Side-chain swaps in a minibinder against an archaeal thioredoxin

The target, an archaeal thioredoxin: MVEDEELEMIRARKLNALMEGKNKGDVRMAGTVEIITDATFESFIKKDKLVVIDCWAPWCGPCRALAPKIEELSNEMADKISFGKLNTDENEGVPMRFNISAIPTLLIFKNGNFVDRIVGSGTKEFMKSKFEKHL

The starting binder, 90 residues long: MDIYEVLREIIKRLNRKYYKRWFKFLVELIEEFEGAEEIIEKLLKTERGKRRVNFFISQFDDDDELSDEELKEEMKESFKKFIEQARKEL

Structure prediction before any mutation:
């Protein structure tokens, strides 16, 4: 019977092997979640047909748990969607403008216009289906 | 100002199923961390500060499967970081 501790060690070794394998060539752009601010927000939401902004804070545990799911989606959907993240401790303008009252919150923009939001965390599949609704 | 009455109203506006449990733990955290009450009082004096307190409370919305002990530990870690960040800015 494999204990939970053994499973965690197995996952850690698999992650390490993946990190070592990245030196064998990276032929595709890795998805990038761009750091945005109140100052860069307007230009960022206009840069692509569909843009998603992850509103978060460093002390927010659920926000940090969401981040790897967003990184994965940024890789899978890089040809369709631009992803950014905005630290709400450092940027008050965007939260005020869009009346964000909870974090994590994903803001979804189509052709520079606000079209939807996801409040709270969720599964990768749920978020992907929400984004695809607006493609 | 009575910060506890303001905090109670914030929690109620978030329409939390477990607001009594949350309020109890938040009060305990404020009492446990020296200087936290003063920091929160300063935050609650501005709309920016109120929004940041609201964000802190909002992150635990769907933690109904955690025991009281588990939830309090998660809140404690997050609260310490939140207060430390706020102190640097005030």
């Amino acid at each position: 019977m494999v204990e939970d501790e053994e499973l965690e060690m197995i996952r850690a070794r698999k992650l390490n092997a993946l990190m070592e394998g990245k030196n064998k060539g990276d032929v595709r752009m890795a998805g990038t979640v761009e750091i945005i601010t109140d100052a860069t927000f307007e230009s960022f939401i206009k840069k692509d047909k569909l843009v998603v902004i992850d509103c978060w804070a460093p002390w927010c545990g659920p926000c940090r748990a969401l981040a790897p799911k967003i990184e994965e989606l940024s890789n899978e959907m890089a040809d369709k969607i631009s992803f950014g993240k905005l630290n709400t401790d450092e940027n008050e303008g965007v939260p005020m403008r869009f009346n964000i009252s909870a974090i994590p919150t994903l803001l979804i923009f189509k052709n520079g216009n606000f079209v939807d939001r996801i409040v709270g965390s969720g599964t990768k599949e749920f978020m992907k289906s929400k984004f695809e609704k607006h493609l | 100002m009575d910060i506890y009455e303001v905090l109670r109203e914030i929690i109620k506006r978030l329409n939390r199923k477990y607001y009594k449990r949350w309020f109890k733990f938040l009060v305990e955290l404020i009492e446990e961390f020296e200087g936290a009450e003063e920091i929160i009082e300063k935050l609650l004096k501005t709309e920016r500060g109120k929004r940041r307190v609201n964000f802190f409370i909002s992150q635990f919305d769907d933690d109904d499967e955690l025991s009281d002990e588990e939830l309090k530990e998660e809140m404690k870690e997050s609260f310490k970081k939140f207060i430390e960040q706020a102190r640097k800015e005030l």

The site on the target spans Trp59 to Pro62, a loop from Ile100 to Ile103, and a stretch bearing the acidic Asp89 and Glu92. The binder meets it with its fourth and fifth helices. All structures and binding effects here are computed, with nothing measured. Each variant is made from, and compared with, the best design so far, called the parent.

1. Suppose the binder swaps lysine 81 to arginine. What happens to its binding? Little change is predicted, so the parent stays. In the fifth helix, either side chain rests against target Trp59 and holds a positive charge near target Arg64, leaving any repulsion unrelieved.

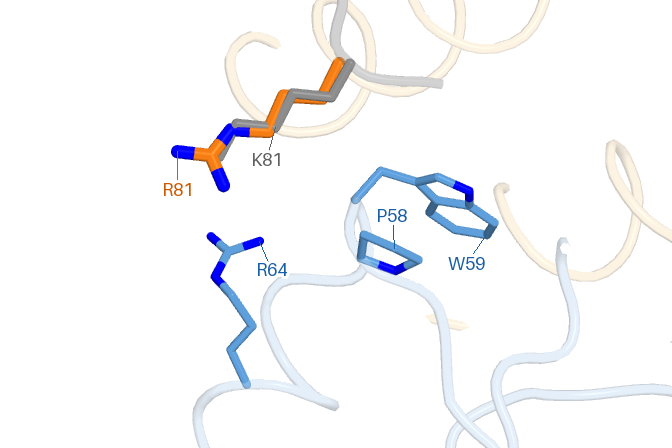
Lysine 81 to arginine, with the old side chain in gray, the new in orange, and target Pro58, Trp59 and Arg64 in blue. Here and below, any dashes link polar atoms that lie close in one sampled model; only those that persist from model to model count as bonds in the text.

2. Weaker or stronger: the binder with serine 58 to leucine? Weaker, by prediction, and the swap is dropped. Both residues touch target Ala102 from the fourth helix, but only serine hydrogen-bonds to the backbone of target Ile103. Binder contacts with target Pro95 and Met96 also disappear, suggesting that the added bulk shifts the helix.

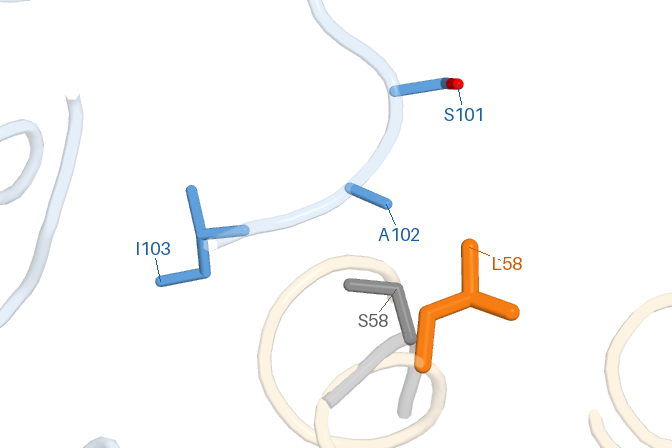
Serine 58 to leucine, beside target Ser101, Ala102 and Ile103.

3. Swapping phenylalanine 56 to histidine and glutamate 77 to serine impairs recognition of the target. True? Not true; predicted recognition holds steady, and the parent remains. In the fourth helix, histidine's ring lies against target Trp59 as phenylalanine's does. Position 77, in the fifth, has no lasting contact either way, while binder Phe60 picks up target Pro62.

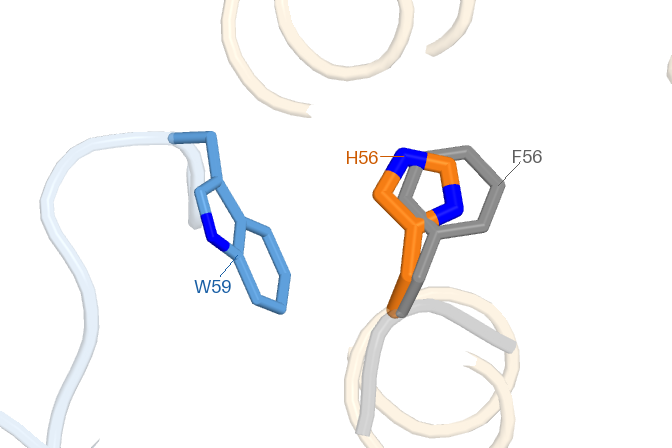
Phenylalanine 56 to histidine, beside target Trp59.

4. Might arginine 52 to aspartate, asparagine 54 to aspartate and serine 58 to proline make a weaker binder? Yes, far weaker in the prediction, and none is kept. In the parent, these fourth-helix residues form a salt bridge with target Asp89 and hydrogen bonds to the backbone of target Ser101 and Ile103. The variant cannot be placed reliably. Charge repulsion and a proline-distorted helix are plausible causes, but no single swap can be blamed.

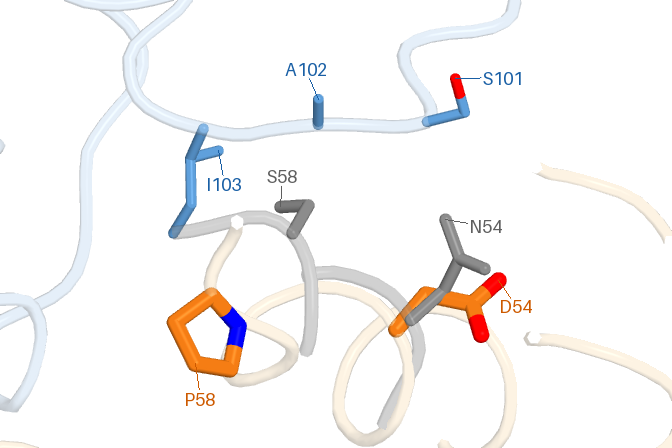
Serine 58 to proline and asparagine 54 to aspartate, laid onto the parent's pose beside target Ser101, Ala102 and Ile103.

5. Does aspartate 61 to arginine make this a better binder? Yes, it is predicted to, and this variant becomes the parent. Aspartate in this binder loop has no regular partner on the target, whereas the longer arginine reaches target Gly120. That reach may explain the gain, which comes despite binder Asn54 losing its hydrogen bond to target Ser101.

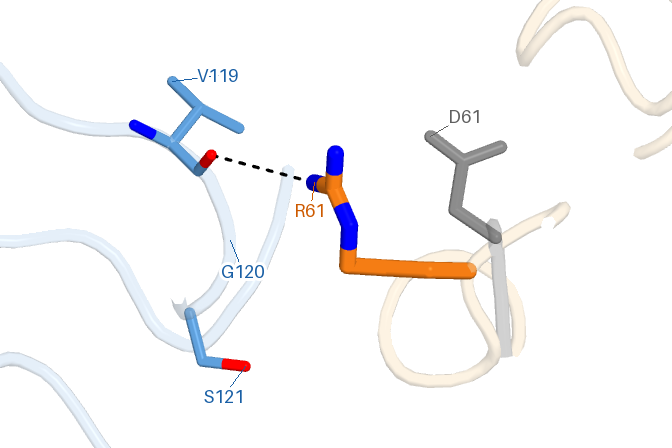
Aspartate 61 to arginine, near target Val119, Gly120 and Ser121.

6. Suppose phenylalanine 55 to leucine is introduced. How does binding respond? It is expected to improve, and leucine is carried forward. This fourth-helix position keeps target Ile100 through Ile103 but gives up target Trp59, Thr88 and Pro95. Meanwhile, binder Arg51 gains a salt bridge with target Glu92, and binder Asn54 regains its hydrogen bond. The smaller side chain may let its neighbours settle more favorably.

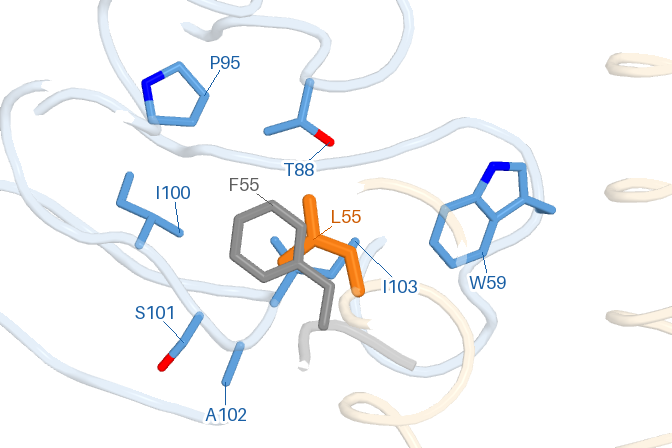
Phenylalanine 55 to leucine, among target Trp59, Thr88, Pro95 and Ile100 through Ile103.

7. Is the binder weaker or stronger with glutamate 74 to tryptophan? Neither, as modelled, so the parent stands. Glutamate makes no consistent contact from this fifth-helix position, while tryptophan leans on target Pro62. Aromatic rings often pair well with proline, but this pairing brings no evident benefit.

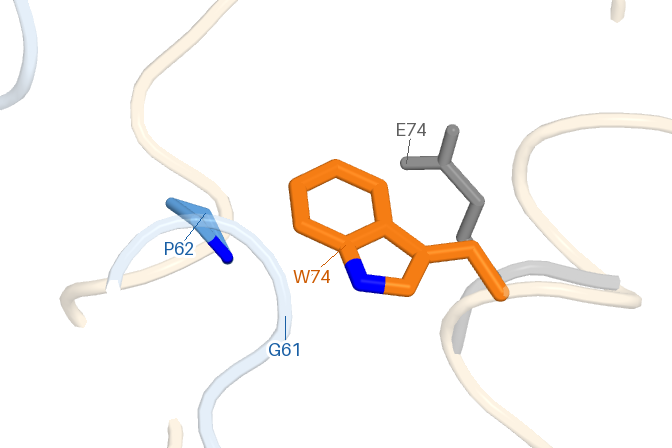
Glutamate 74 to tryptophan, near target Gly61 and Pro62.

8. Is it true that leucine 55 to isoleucine impairs recognition? True; predicted recognition falls sharply, and leucine stays. Isoleucine keeps target Ser101 and Ile103 and adds Trp59, but loses Ile100 and Ala102. Binder Arg51 also loses its salt bridge with target Glu92. The two side chains are equal in size, so shape is the likely cause: isoleucine branches closer to the backbone.

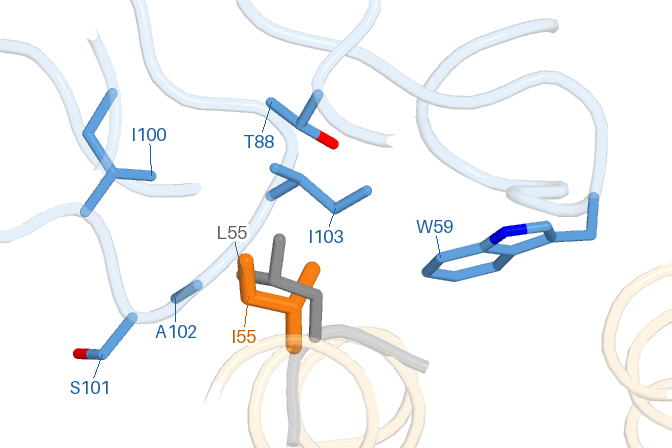
Leucine 55 to isoleucine, among target Trp59, Thr88 and Ile100 through Ile103.

9. Could serine 58 to methionine make this a weaker binder? Yes, it is computed to be weaker, and serine is retained. Methionine still meets target Ala102 but forfeits the hydrogen bond to target Ile103. Binder Arg51 leaves target Met96, although binder Leu55 gains target Trp59. Even a flexible side chain seems a poor substitute for serine's small size and hydroxyl.

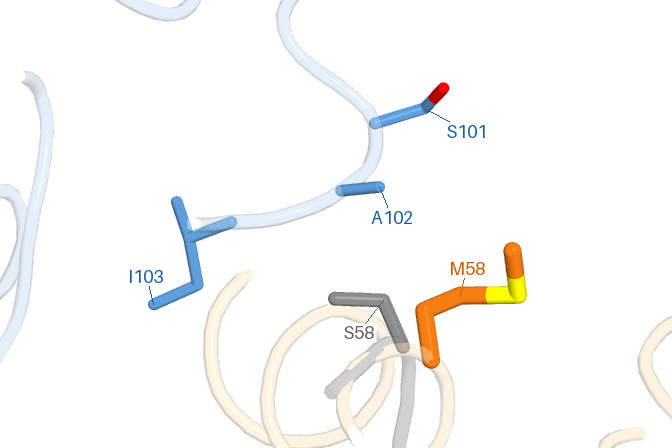
Serine 58 to methionine, beside target Ser101, Ala102 and Ile103.

10. Does leucine 55 to tryptophan make a better binder? No, a far worse one by prediction, and it is discarded. Tryptophan keeps all of leucine's partners, adds target Thr88 and Pro95, and hydrogen-bonds to the backbone of target Ile100. These contacts do not explain the loss, though the large ring may be hard to accommodate.

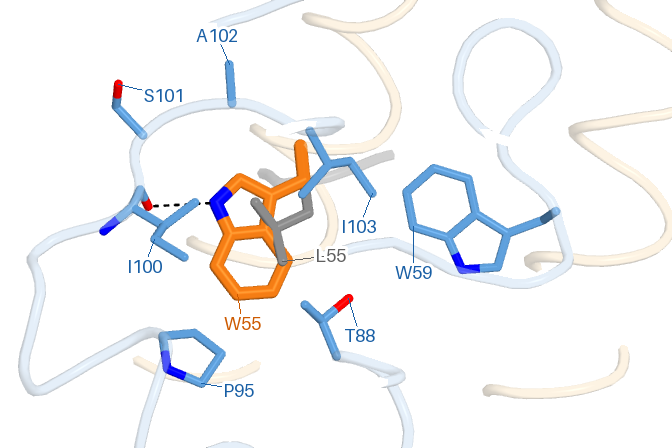
Leucine 55 to tryptophan, among target Trp59, Thr88, Pro95 and Ile100 through Ile103.

11. Suppose lysine 72 to tyrosine and glutamine 85 to leucine come together. What happens to binding? It is predicted to improve, and both fifth-helix swaps join the parent. Position 72 has no sustained target contact in either form. Binder Gln85 only grazes target Asp89, whereas leucine sits against the nonpolar ring of target Pro58. Binder Lys81 also reaches that proline and is no longer near target Arg64. Binder Leu55 trades target Ile103 for Trp59, and binder Asn54 loses its hydrogen bond. Better packing and less repulsion may account for the gain, but neither swap is tested alone.

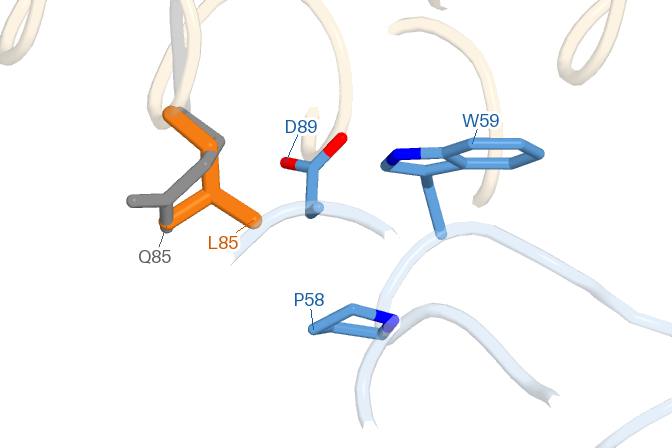
Glutamine 85 to leucine, near target Pro58, Trp59 and Asp89.

12. Weaker or stronger: the binder with arginine 52 to glutamate? Much weaker, as computed, so arginine remains. Its salt bridge from the fourth helix to target Asp89 gives way to two neighbouring negative charges, which probably turns an attraction into a repulsion.

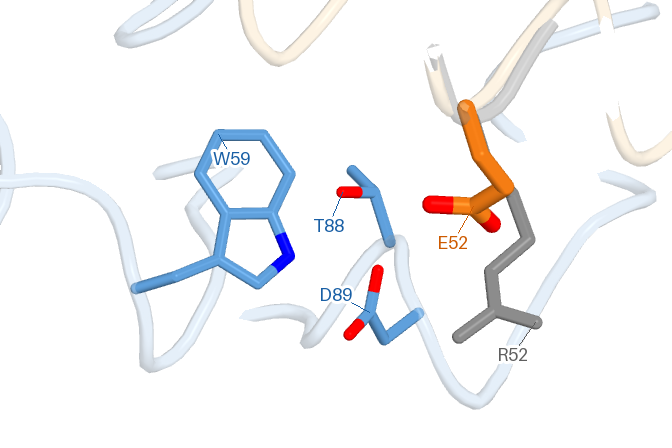
Arginine 52 to glutamate, near target Trp59, Thr88 and Asp89.

13. Together, aspartate 2 to serine, leucine 14 to histidine and tryptophan 22 to glutamine impair recognition. True? Not true; predicted recognition improves, and all three are kept. Position 2, in a loop, and position 22, in the second helix, have no stable target contact before or after. In the first helix, histidine just brushes target Ser101, where leucine has no regular contact. Binder Asn54 recovers its bond to that serine's backbone, and binder Leu55 regains target Ile103. The benefit may be indirect and cannot be assigned to one swap.

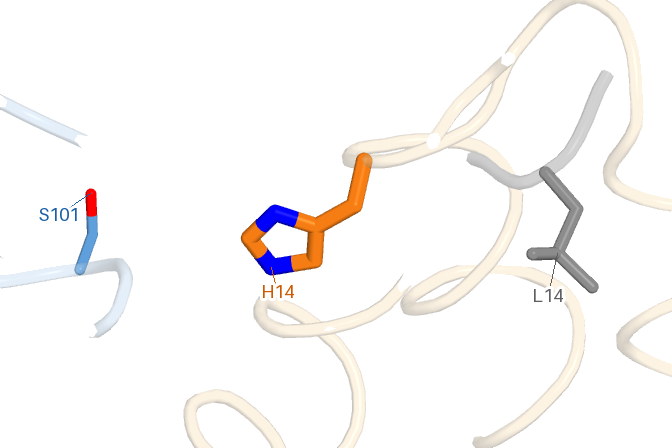
Leucine 14 to histidine near target Ser101, with the old binder laid onto the new pose.

14. Might glutamate 74 to tryptophan with glutamate 89 to aspartate weaken the binder? Not weaker, just equivalent in the prediction, and neither is adopted. Tryptophan reaches target Leu18 and Pro62, which glutamate does not, again without clear benefit. Binder position 89, at the end of the fifth helix, makes no lasting contact with either acid in place.

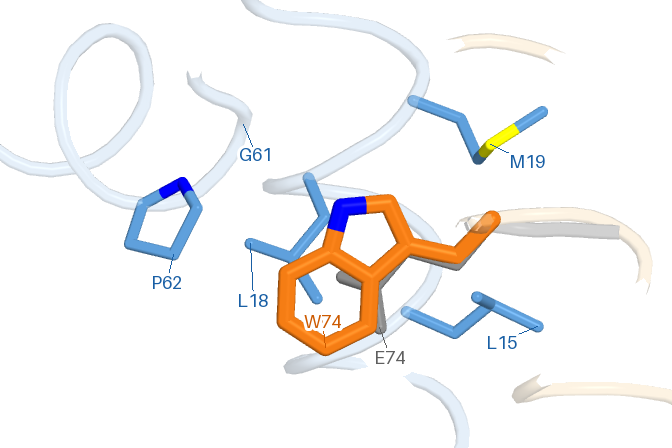
Glutamate 74 to tryptophan near target Leu18 and Pro62, with the old binder laid onto the new pose.

15. Do glutamate 74 to tryptophan and lysine 81 to isoleucine make a better binder? No, modelled binding is about the same, and the parent is unchanged. Tryptophan adds target Pro62, while isoleucine keeps lysine's contact with target Trp59 but not Pro58. Binder Arg48 loses its salt bridge with target Glu92. These changes may cancel, or each may matter little.

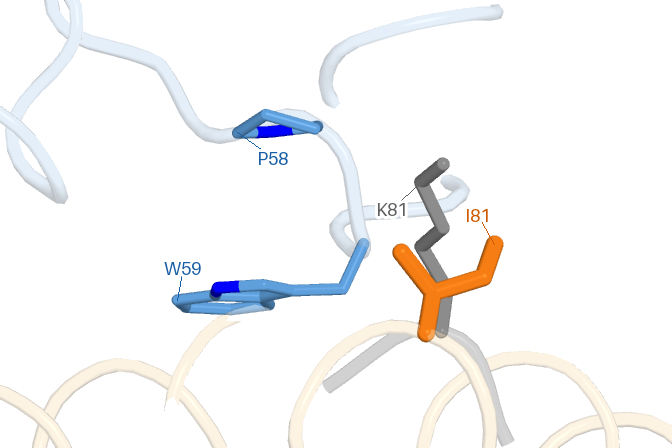
Lysine 81 to isoleucine, beside target Pro58 and Trp59.

16. Suppose the binder takes lysine 12 to tyrosine, glutamate 74 to tryptophan and lysine 81 to isoleucine. What becomes of its binding? Little change is expected, and the parent stays. Neither residue at position 12, in the first helix, engages the target consistently. Tryptophan again meets target Pro62, and isoleucine holds only target Trp59. Binder Leu55 adds target Thr88, to no apparent advantage.

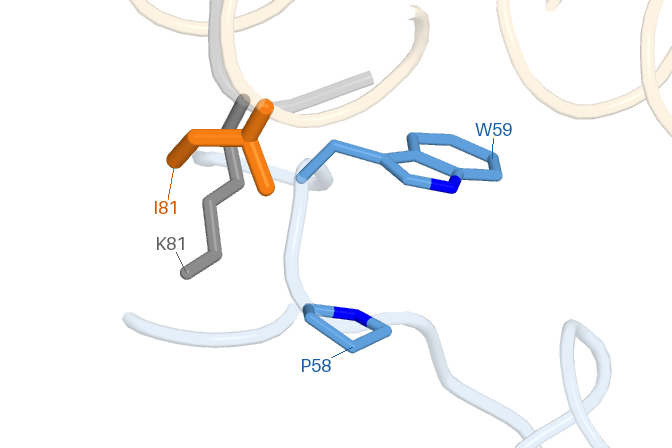
Lysine 81 to isoleucine in this variant, with target Pro58 and Trp59.

The best design overall is variant 13, which is predicted to bind far better than the start. It carries aspartate 2 to serine, leucine 14 to histidine, tryptophan 22 to glutamine, phenylalanine 55 to leucine, aspartate 61 to arginine, lysine 72 to tyrosine and glutamine 85 to leucine.

Its sequence: MSIYEVLREIIKRHNRKYYKRQFKFLVELIEEFEGAEEIIEKLLKTERGKRRVNLFISQFRDDDELSDEELYEEMKESFKKFIELARKEL

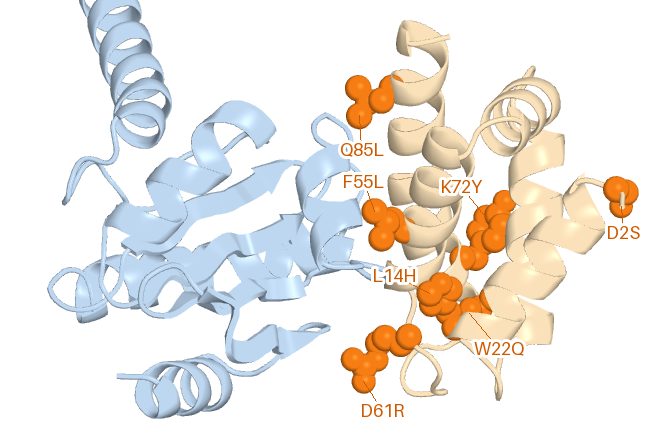
The final complex, with the target in pale blue, the binder in pale orange, and side chains that differ from the start as orange spheres.

What does this target want from a binder? The predictions favor a fourth helix that matches both charge and shape. Binder Arg48 and Arg51 pair with target Glu92, and binder Arg52 with target Asp89. Against the target loop from Ile100 to Ile103, leucine is the best residue tried at binder position 55, with binder Asn54 and the small Ser58 hydrogen-bonding to the loop's backbone.

Around target Trp59, the modelled interface uses packing from binder Phe56, Gln59, Lys81 and Phe82, plus a hydrogen bond from binder Ser78. Positions 56 and 81 appear to tolerate some change. The predictions also favor arginine at binder position 61, and binder Leu85 against target Pro58, at least alongside binder Tyr72.

They argue against a negative charge at binder position 52, bulky nonpolar residues at 58, and isoleucine or tryptophan at 55. Extra contact alone is a poor guide: tryptophan adds it at both 74 and 55, with no predicted gain at the first and a large predicted loss at the second.